Student: How does a binder grip a site where long, positively charged side chains surround exposed hydrophobic ones? The target is a TlpA family protein disulfide reductase from Streptomyces.

Its sequence: MDDARRPGPLKSFASADRPAMPELAGKRGDGDGRVSLKELRGKVVVVNAWASWCAPCRAEAPGLSRVHEELQAKGRRVVGANANVPVEAARAFEKDAALVYPGLHNPQGRQLLRLPKSVVSTVGHPVTLIVDPEVRIAAARIGAIGEAELKKLVTPLLPV

The starting 64-residue minibinder: DIYDDEEIYDRVEFILDGKNITIELMTITFYDPDDPDEEFLVLEVLEVDENGNRPLTYYYLTDN

The two are predicted to dock like this:
Amino acid sequence: MDDARRPGPLKSFASADRPAMPELAGKRGDGDGRVSLKELRGKVVVVNAWASWCAPCRAEAPGLSRVHEELQAKGRRVVGANANVPVEAARAFEKDAALVYPGLHNPQGRQLLRLPKSVVSTVGHPVTLIVDPEVRIAAARIGAIGEAELKKLVTPLLPV
Amino acid sequence: DIYDDEEIYDRVEFILDGKNITIELMTITFYDPDDPDEEFLVLEVLEVDENGNRPLTYYYLTDN
Repeated sequence: MDDARRPGPLKSFASADRPAMPELAGKRGDGDGRVSLKELRGKVVVVNAWASWCAPCRAEAPGLSRVHEELQAKGRRVVGANANVPVEAARAFEKDAALVYPGLHNPQGRQLLRLPKSVVSTVGHPVTLIVDPEVRIAAARIGAIGEAELKKLVTPLLPV
Repeated sequence: DIYDDEEIYDRVEFILDGKNITIELMTITFYDPDDPDEEFLVLEVLEVDENGNRPLTYYYLTDN
């Protein structure tokens, strides 16, 4: 079956039922630092898992960048999790696609295996996770995500 | 930091639609200083090209 014709499954979890988001961390694509989801506790974080060879990942990137810019003004963010083995391939893609959000290097996508099976049944790309301020998974989209859908998932998690 | 180790038990290689595909039966173990070690038995599906391996999909095999 060809996923390019259909969006993958979306899973959403009511606040009481959200599984814990496992730590996800790696070297930044744009420098010497690192990104760690544990250190982003208190914020709404959109995690987007991608790879340079993933055509749907390329197609969704402009919308993710637009949402990141809107969310960043409100203290939220998008974080990319890159599956390329050489970090230089991740950097090249980030430049070519003009990504505006930080990325962490997760070679081969392996840390995604730690996601609860209630969230994913296989590990592939892209995957978008909406992580709440308590570092729990509020929603997961398997396959490409659109800008409007992403905003709809994030807006209810904004602090009041 | 989190790191992982792998142990590959078997590998099958073939050509599908002009692409070199490898399927690996393996365990991957994660070591996280703040959490217990986690081990997964998986099939790793790779496309192999002149620039290296592209992990396409992992299938969990330790599912009850």

Tutor: The starting design offers acidic and nonpolar side chains, mostly from its strands. Every structure and binding outcome here is a computed prediction, not a measurement. Each mutant is built from, and compared with, the best design so far, called the reference. Mutations are always in the binder, and the residues they touch are the target's.

Student: Binder D1 forms a salt bridge with target R34, while Y60 hydrogen-bonds to the L113 backbone and lies against L113, K117 and S121 through V123. Does D1W with Y60I loosen the hold?

Tutor: Yes, the predicted hold is greatly reduced, and no reliable pose emerges. Losing either the charge or the hydrogen-bonding ring could be responsible.

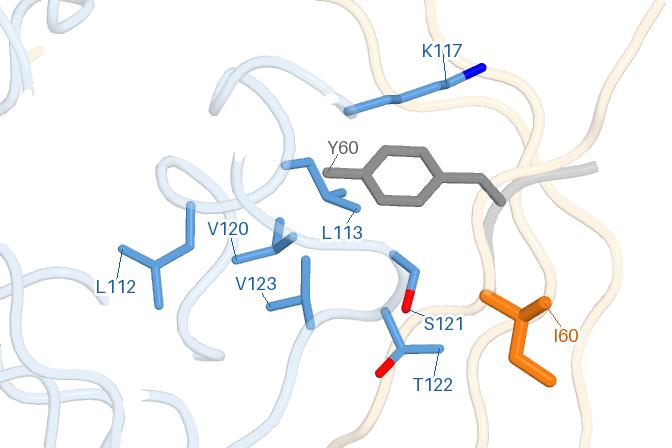
Y60I, overlaid on the reference pose near L113, K117 and V123, with the old side chain gray, the new orange and target residues blue. In every panel, a dashed line is a polar contact in that particular model; some don't hold up in repeat predictions, and the text doesn't count them.

Student: Binder I28 and F30 both touch target R110 and L113, and F30 also reaches Q111 and R114. How do I28L and F30Y, with D1E at the R34 bridge, affect affinity?

Tutor: Predicted affinity decreases. L28 keeps its partners, but E1 loses R34, and Y30 hydrogen-bonds to Q111 while leaving R110 and L113. New bonds to target K117 apparently cannot compensate.

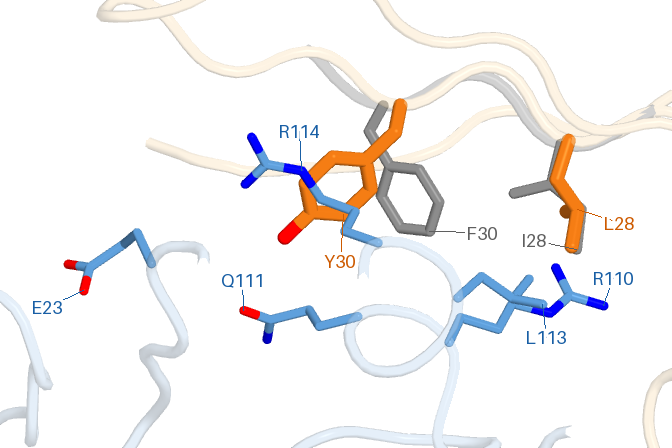
F30Y and I28L beside target R110, Q111, L113 and R114.

Student: Binder E38 pairs with target R114. Tell me if E38S with F30Y compromises binding.

Tutor: Yes, modelled binding is badly compromised, with no dependable pose. Both positions meet R114, so disturbing them together may be costly.

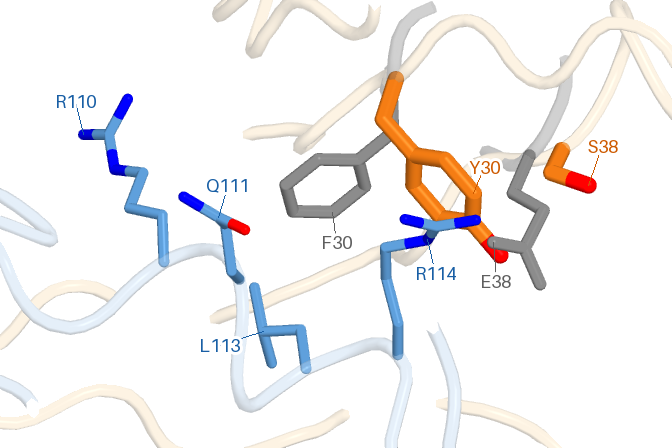
F30Y and E38S, overlaid on the reference pose near target R110 and R114.

Student: With I28Q and F30E replacing two contacts to target L113, is the binder less sticky?

Tutor: Yes, it is predicted to be less sticky. It docks differently: both new residues touch W53, and E30 hydrogen-bonds to N84 and the V85 backbone. The nonpolar pair probably helps set the original pose.

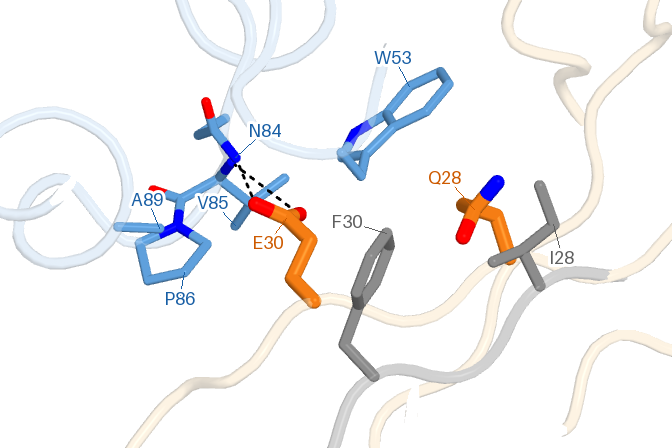
F30E and I28Q near target W53, N84 and P86, with the old binder overlaid on the new pose.

Student: Binder D34 pairs with target K38, and F40 rests on L113 and R114. Should I worry about D34S with F40R?

Tutor: Yes, binding is predicted to worsen greatly, and the pose is uncertain. Removing an acid while placing a positive charge near R114 plausibly clashes with this basic surface.

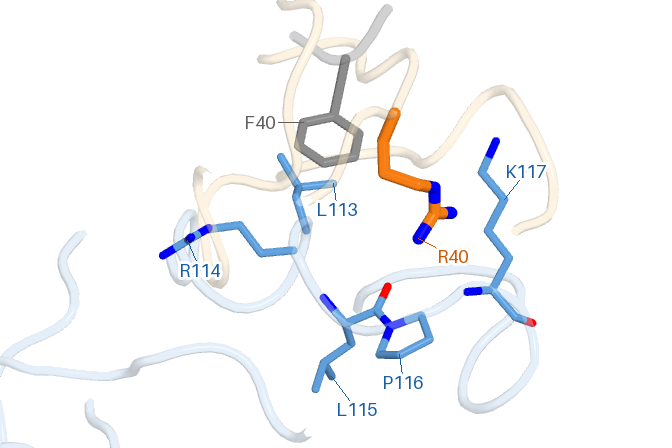
F40R, overlaid on the reference pose near target L113, R114 and K117.

Student: Binder P55 touches target W53 and Q108, and Y60 bonds to the L113 backbone. Do P55A and Y60R reduce the hold?

Tutor: No, the predicted hold becomes firmer, and this mutant becomes the reference. R60 hydrogen-bonds to the backbones of L113, L115 and V120, as suits arginine's several donors. A55 only grazes W53, but binder R54 and L56 gain contacts there, and binder N53 bonds to target R58. Either mutation could contribute.

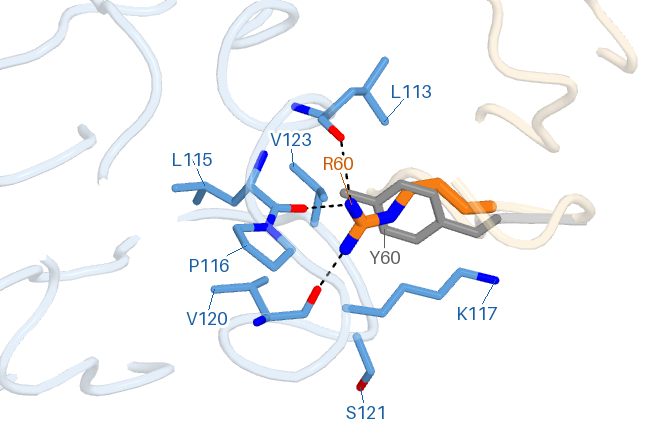
Y60R among target L113, L115, K117 and V120.

Student: Binder D32 pairs with target R114, and R54 lies against W53, bonding backbone to backbone. Evaluate the effect of D32E with R54K on affinity.

Tutor: There is no discernible effect on computed affinity, so the reference stays. Both swaps preserve charge and contacts, which likely explains it.

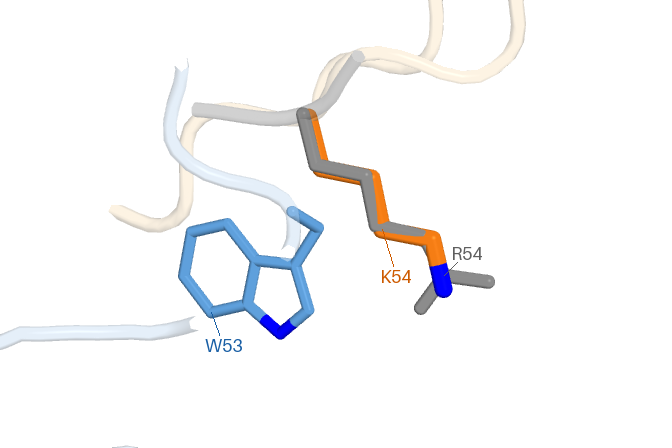
R54K beside target W53.

Student: Binder D1 pairs with target R34, F30 covers the L113 helix, and T57 skims T122 and V123. Do D1Q, F30W and T57Y compromise binding?

Tutor: Yes, predicted binding suffers. Y57 rests on T122, but Q1 makes only a hydrogen bond to R34. W30 bonds to the R110 backbone and leaves L113 and R114, suggesting that the larger ring fits poorly.

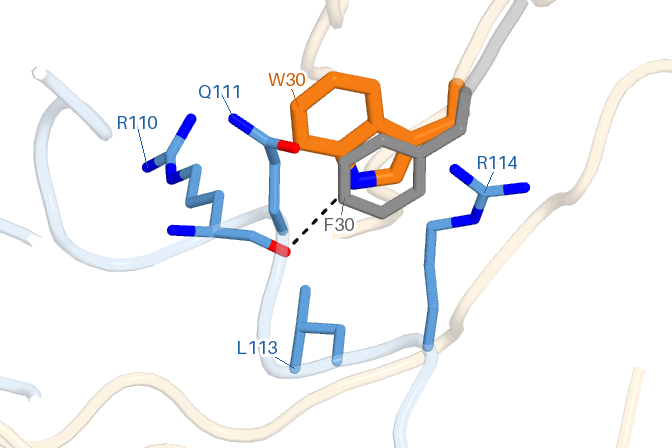
F30W beside target R110, Q111, L113 and R114.

Student: Binder M26 hardly reaches target R110, and T62 makes a backbone hydrogen bond to K117. Is the M26W, T62E mutant less sticky?

Tutor: Yes, far less sticky in the prediction. W26 reaches L113, but binder I28 loses that contact, E44 loses its R110 bridge, and E62 only brushes K117. The tryptophan may crowd its neighbours.

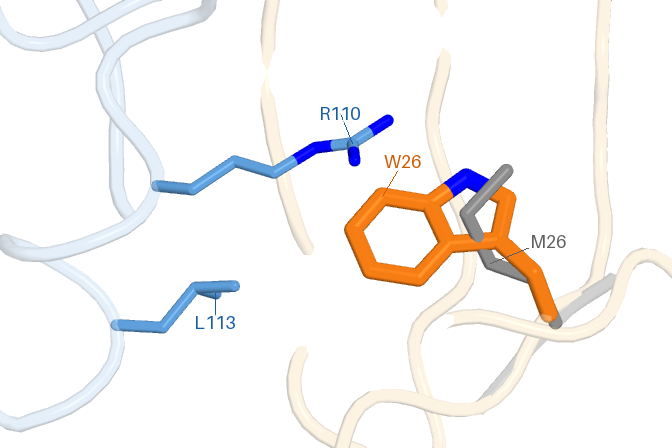
M26W near target R110 and L113.

Student: Binder F30 and V42 both touch target L113. Are F30M and V42M cause for concern?

Tutor: Yes, binding is expected to worsen. M42 keeps L113, but M30 retains only R110 and Q111. Flexible methionines may form a less settled surface.

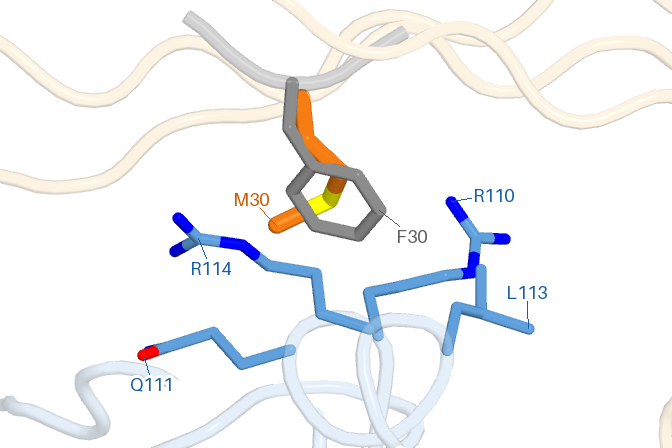
F30M beside target R110, Q111, L113 and R114.

Student: Binder F30 and E38 meet target R114, while L56 rests on W53 and Q108. Do F30W, E38Y and L56D weaken the hold?

Tutor: Yes, the modelled hold falls sharply. W30 touches Q111 and R114, Y38 finds no lasting partner, and D56 merely skims the surface. Lost charge pairing and lost hydrophobic contact probably add up.

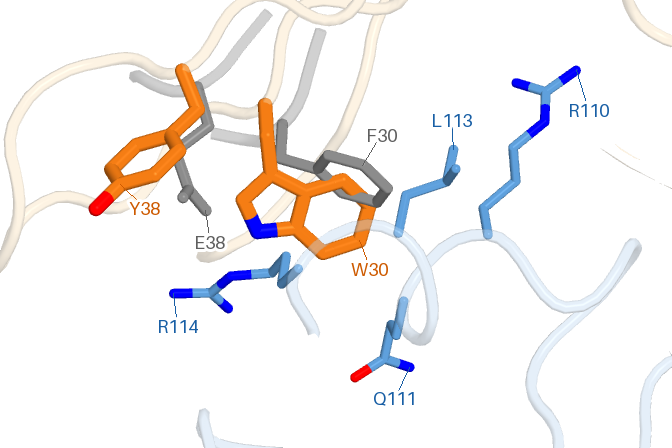
F30W and E38Y near target Q111 and R114.

Student: Binder I2 touches target E23, and R60 bonds to the target backbone. What do I2H and R60Q do to affinity?

Tutor: Predicted affinity decreases. H2 has no stable contact, and Q60 only leans on K117. Glutamine seems to lack the reach and donors for arginine's network, though I2H may share the blame.

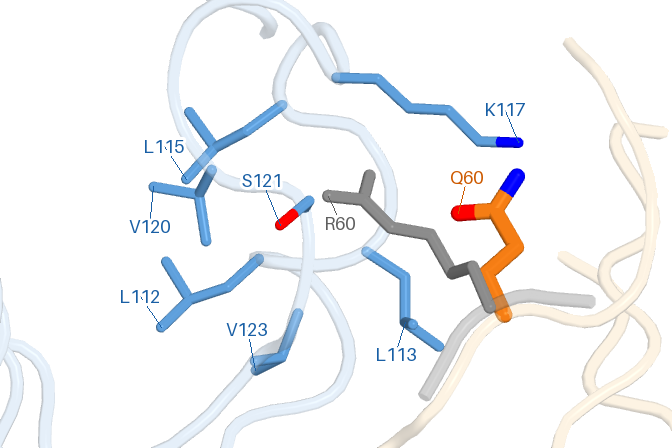
R60Q among target L113, L115, K117 and V120.

Student: Binder E44 pairs with target R110, and N53 hydrogen-bonds to R58. Tell me whether E44D with N53Y compromises binding.

Tutor: No, predicted binding is about the same, and the reference stays. D44 scarcely reaches R110, while Y53 settles against target A55. The old bonds may be dispensable, or the new contact may offset them.

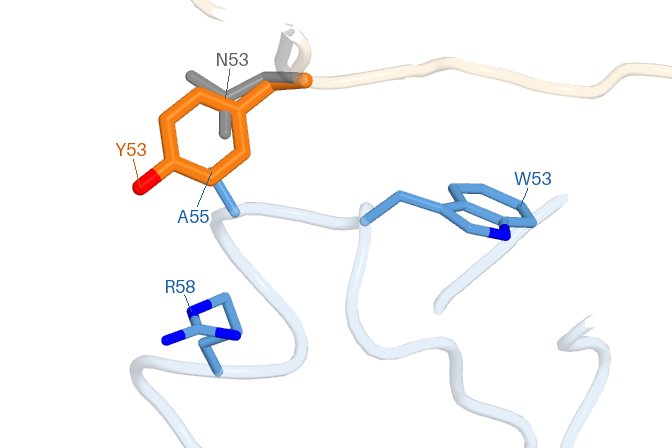
N53Y near target W53, A55 and R58.

Student: Binder F30 and F40 share target L113 and R114, and R54 meets W53. With F30L, F40Y and R54K, is the binder less sticky?

Tutor: No, it is predicted to be stickier, and all three carry forward. L30 touches R110 and R114, Y40 covers L113, and K54 keeps W53. R54K appears in an earlier neutral mutant, which points toward the other two, but the contacts don't explain the gain.

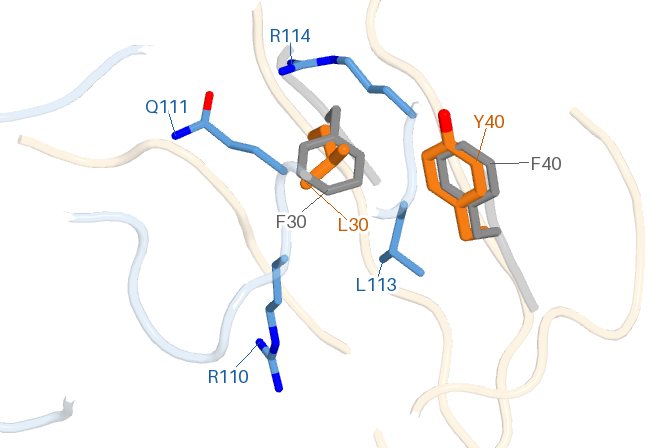
F30L and F40Y beside target R110, L113 and R114.

Student: Binder Y31 makes a backbone hydrogen bond to target R114, and E47 has no regular partner. Should Y31D with E47I worry me?

Tutor: Yes, binding is predicted to worsen greatly, leaving no trustworthy pose. Aspartate suits strands poorly, so the binder's own structure may suffer.

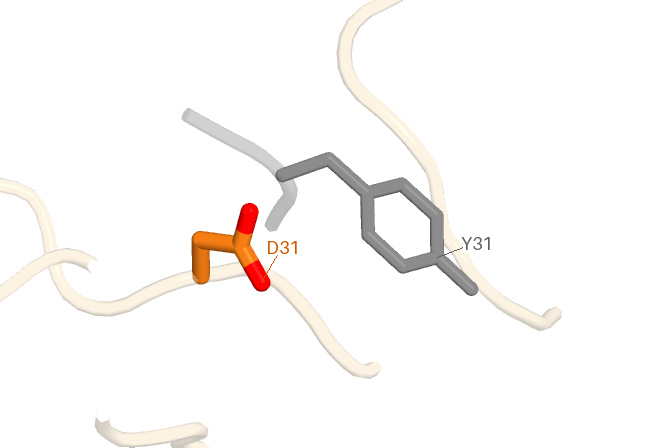
Y31D, overlaid on the reference pose, with no target residue close enough to draw.

Student: Binder E6 pairs with target R110, while D5 has no stable contact. Do D5T and E6A reduce the hold?

Tutor: No, the computed hold becomes firmer, making this the reference. T5 stays clear and A6 only grazes R110, but binder L30 gains Q111 and D32 regains its R114 bridge. Threonine may favor the strand, or thinning the clustered acids may ease repulsion within the binder.

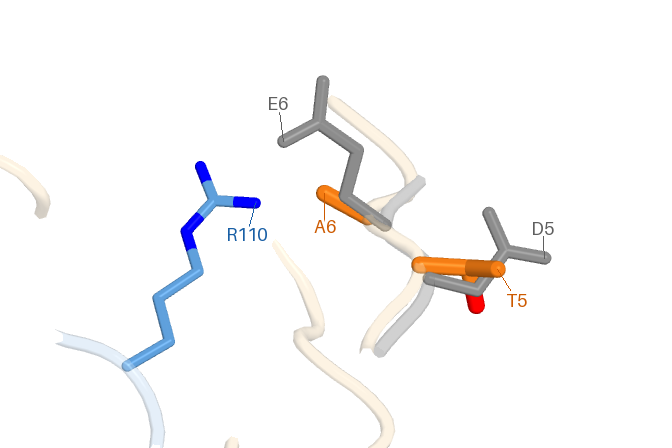
E6A and D5T with target R110.

Student: Neither binder K19 nor I23 consistently touches the target. Evaluate affinity with K19E and I23Y.

Tutor: Predicted affinity decreases sharply. Neither new residue engages the target, and the small contact changes elsewhere don't explain the drop.

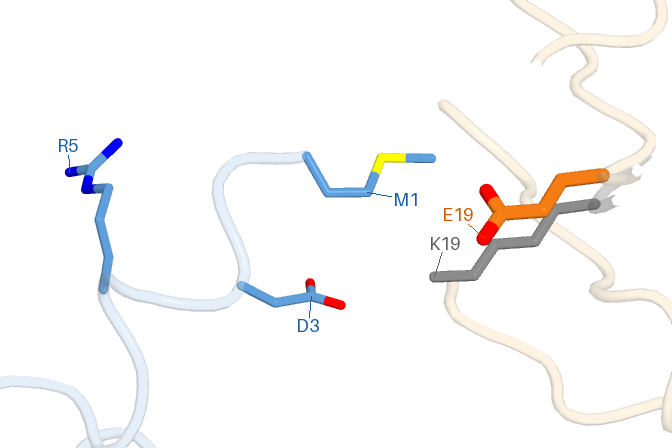
K19E with target M1, D3 and R5.

Student: Binder D1 pairs with target R34, I2 now touches Q111, and Y59 lies on T122. Do D1N, I2V and Y59G compromise binding?

Tutor: Yes, severely in the prediction. The pose shifts, N1 and G59 lose their partners, and V2 only brushes A25. Glycine may loosen the strand carrying binder Y58 and R60, compounding the lost salt bridge.

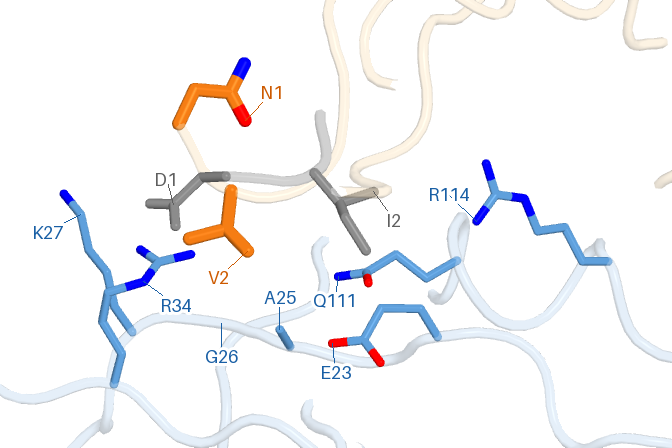
I2V and D1N near target A25, R34 and Q111.

Student: Which design is best overall?

Tutor: The one carrying D5T, E6A, F30L, F40Y, R54K, P55A and Y60R. It is predicted to bind far better than the start, with a confidently modelled interface.

Its sequence: DIYDTAEIYDRVEFILDGKNITIELMTITLYDPDDPDEEYLVLEVLEVDENGNKALTYYRLTDN

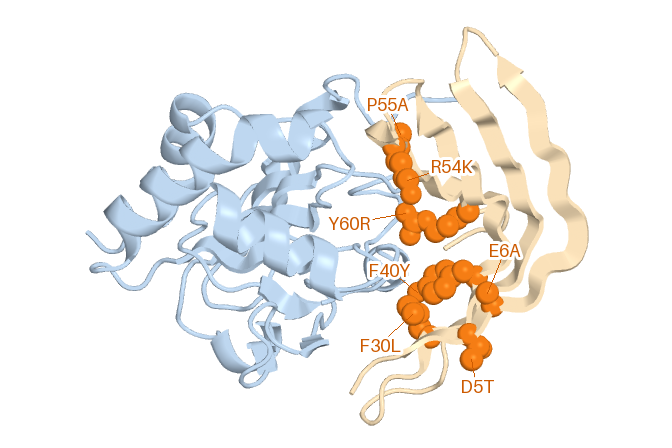
The final complex, with the target pale blue, the binder pale orange and side chains that differ from the start as orange spheres.

Student: What does this target want from a binder?

Tutor: The predictions favor a largely nonpolar patch, binder I28, L30 and Y40, against the target helix bearing R110, L113 and R114. Acids surround it: binder D4 and E44 face R110, D32, D35 and E38 face R114, and D1 and D34 meet R34 and K38.

They also favor a strand where binder K54 and L56 meet target W53, Y58 bonds to Q108, R110 and V123, Y59 covers T122, and R60 donates hydrogen bonds to exposed backbone.

Because the mutations come in groups, individual preferences remain inferences. Still, the predictions disfavor mutants with tyrosine, tryptophan, methionine or glutamate at binder position 30, arginine at 40, aspartate at 31 or 56, or glycine at 59, and those replacing D1 or E38. They favor well-placed acids over simply more of them, since the best design does without the E6 bridge.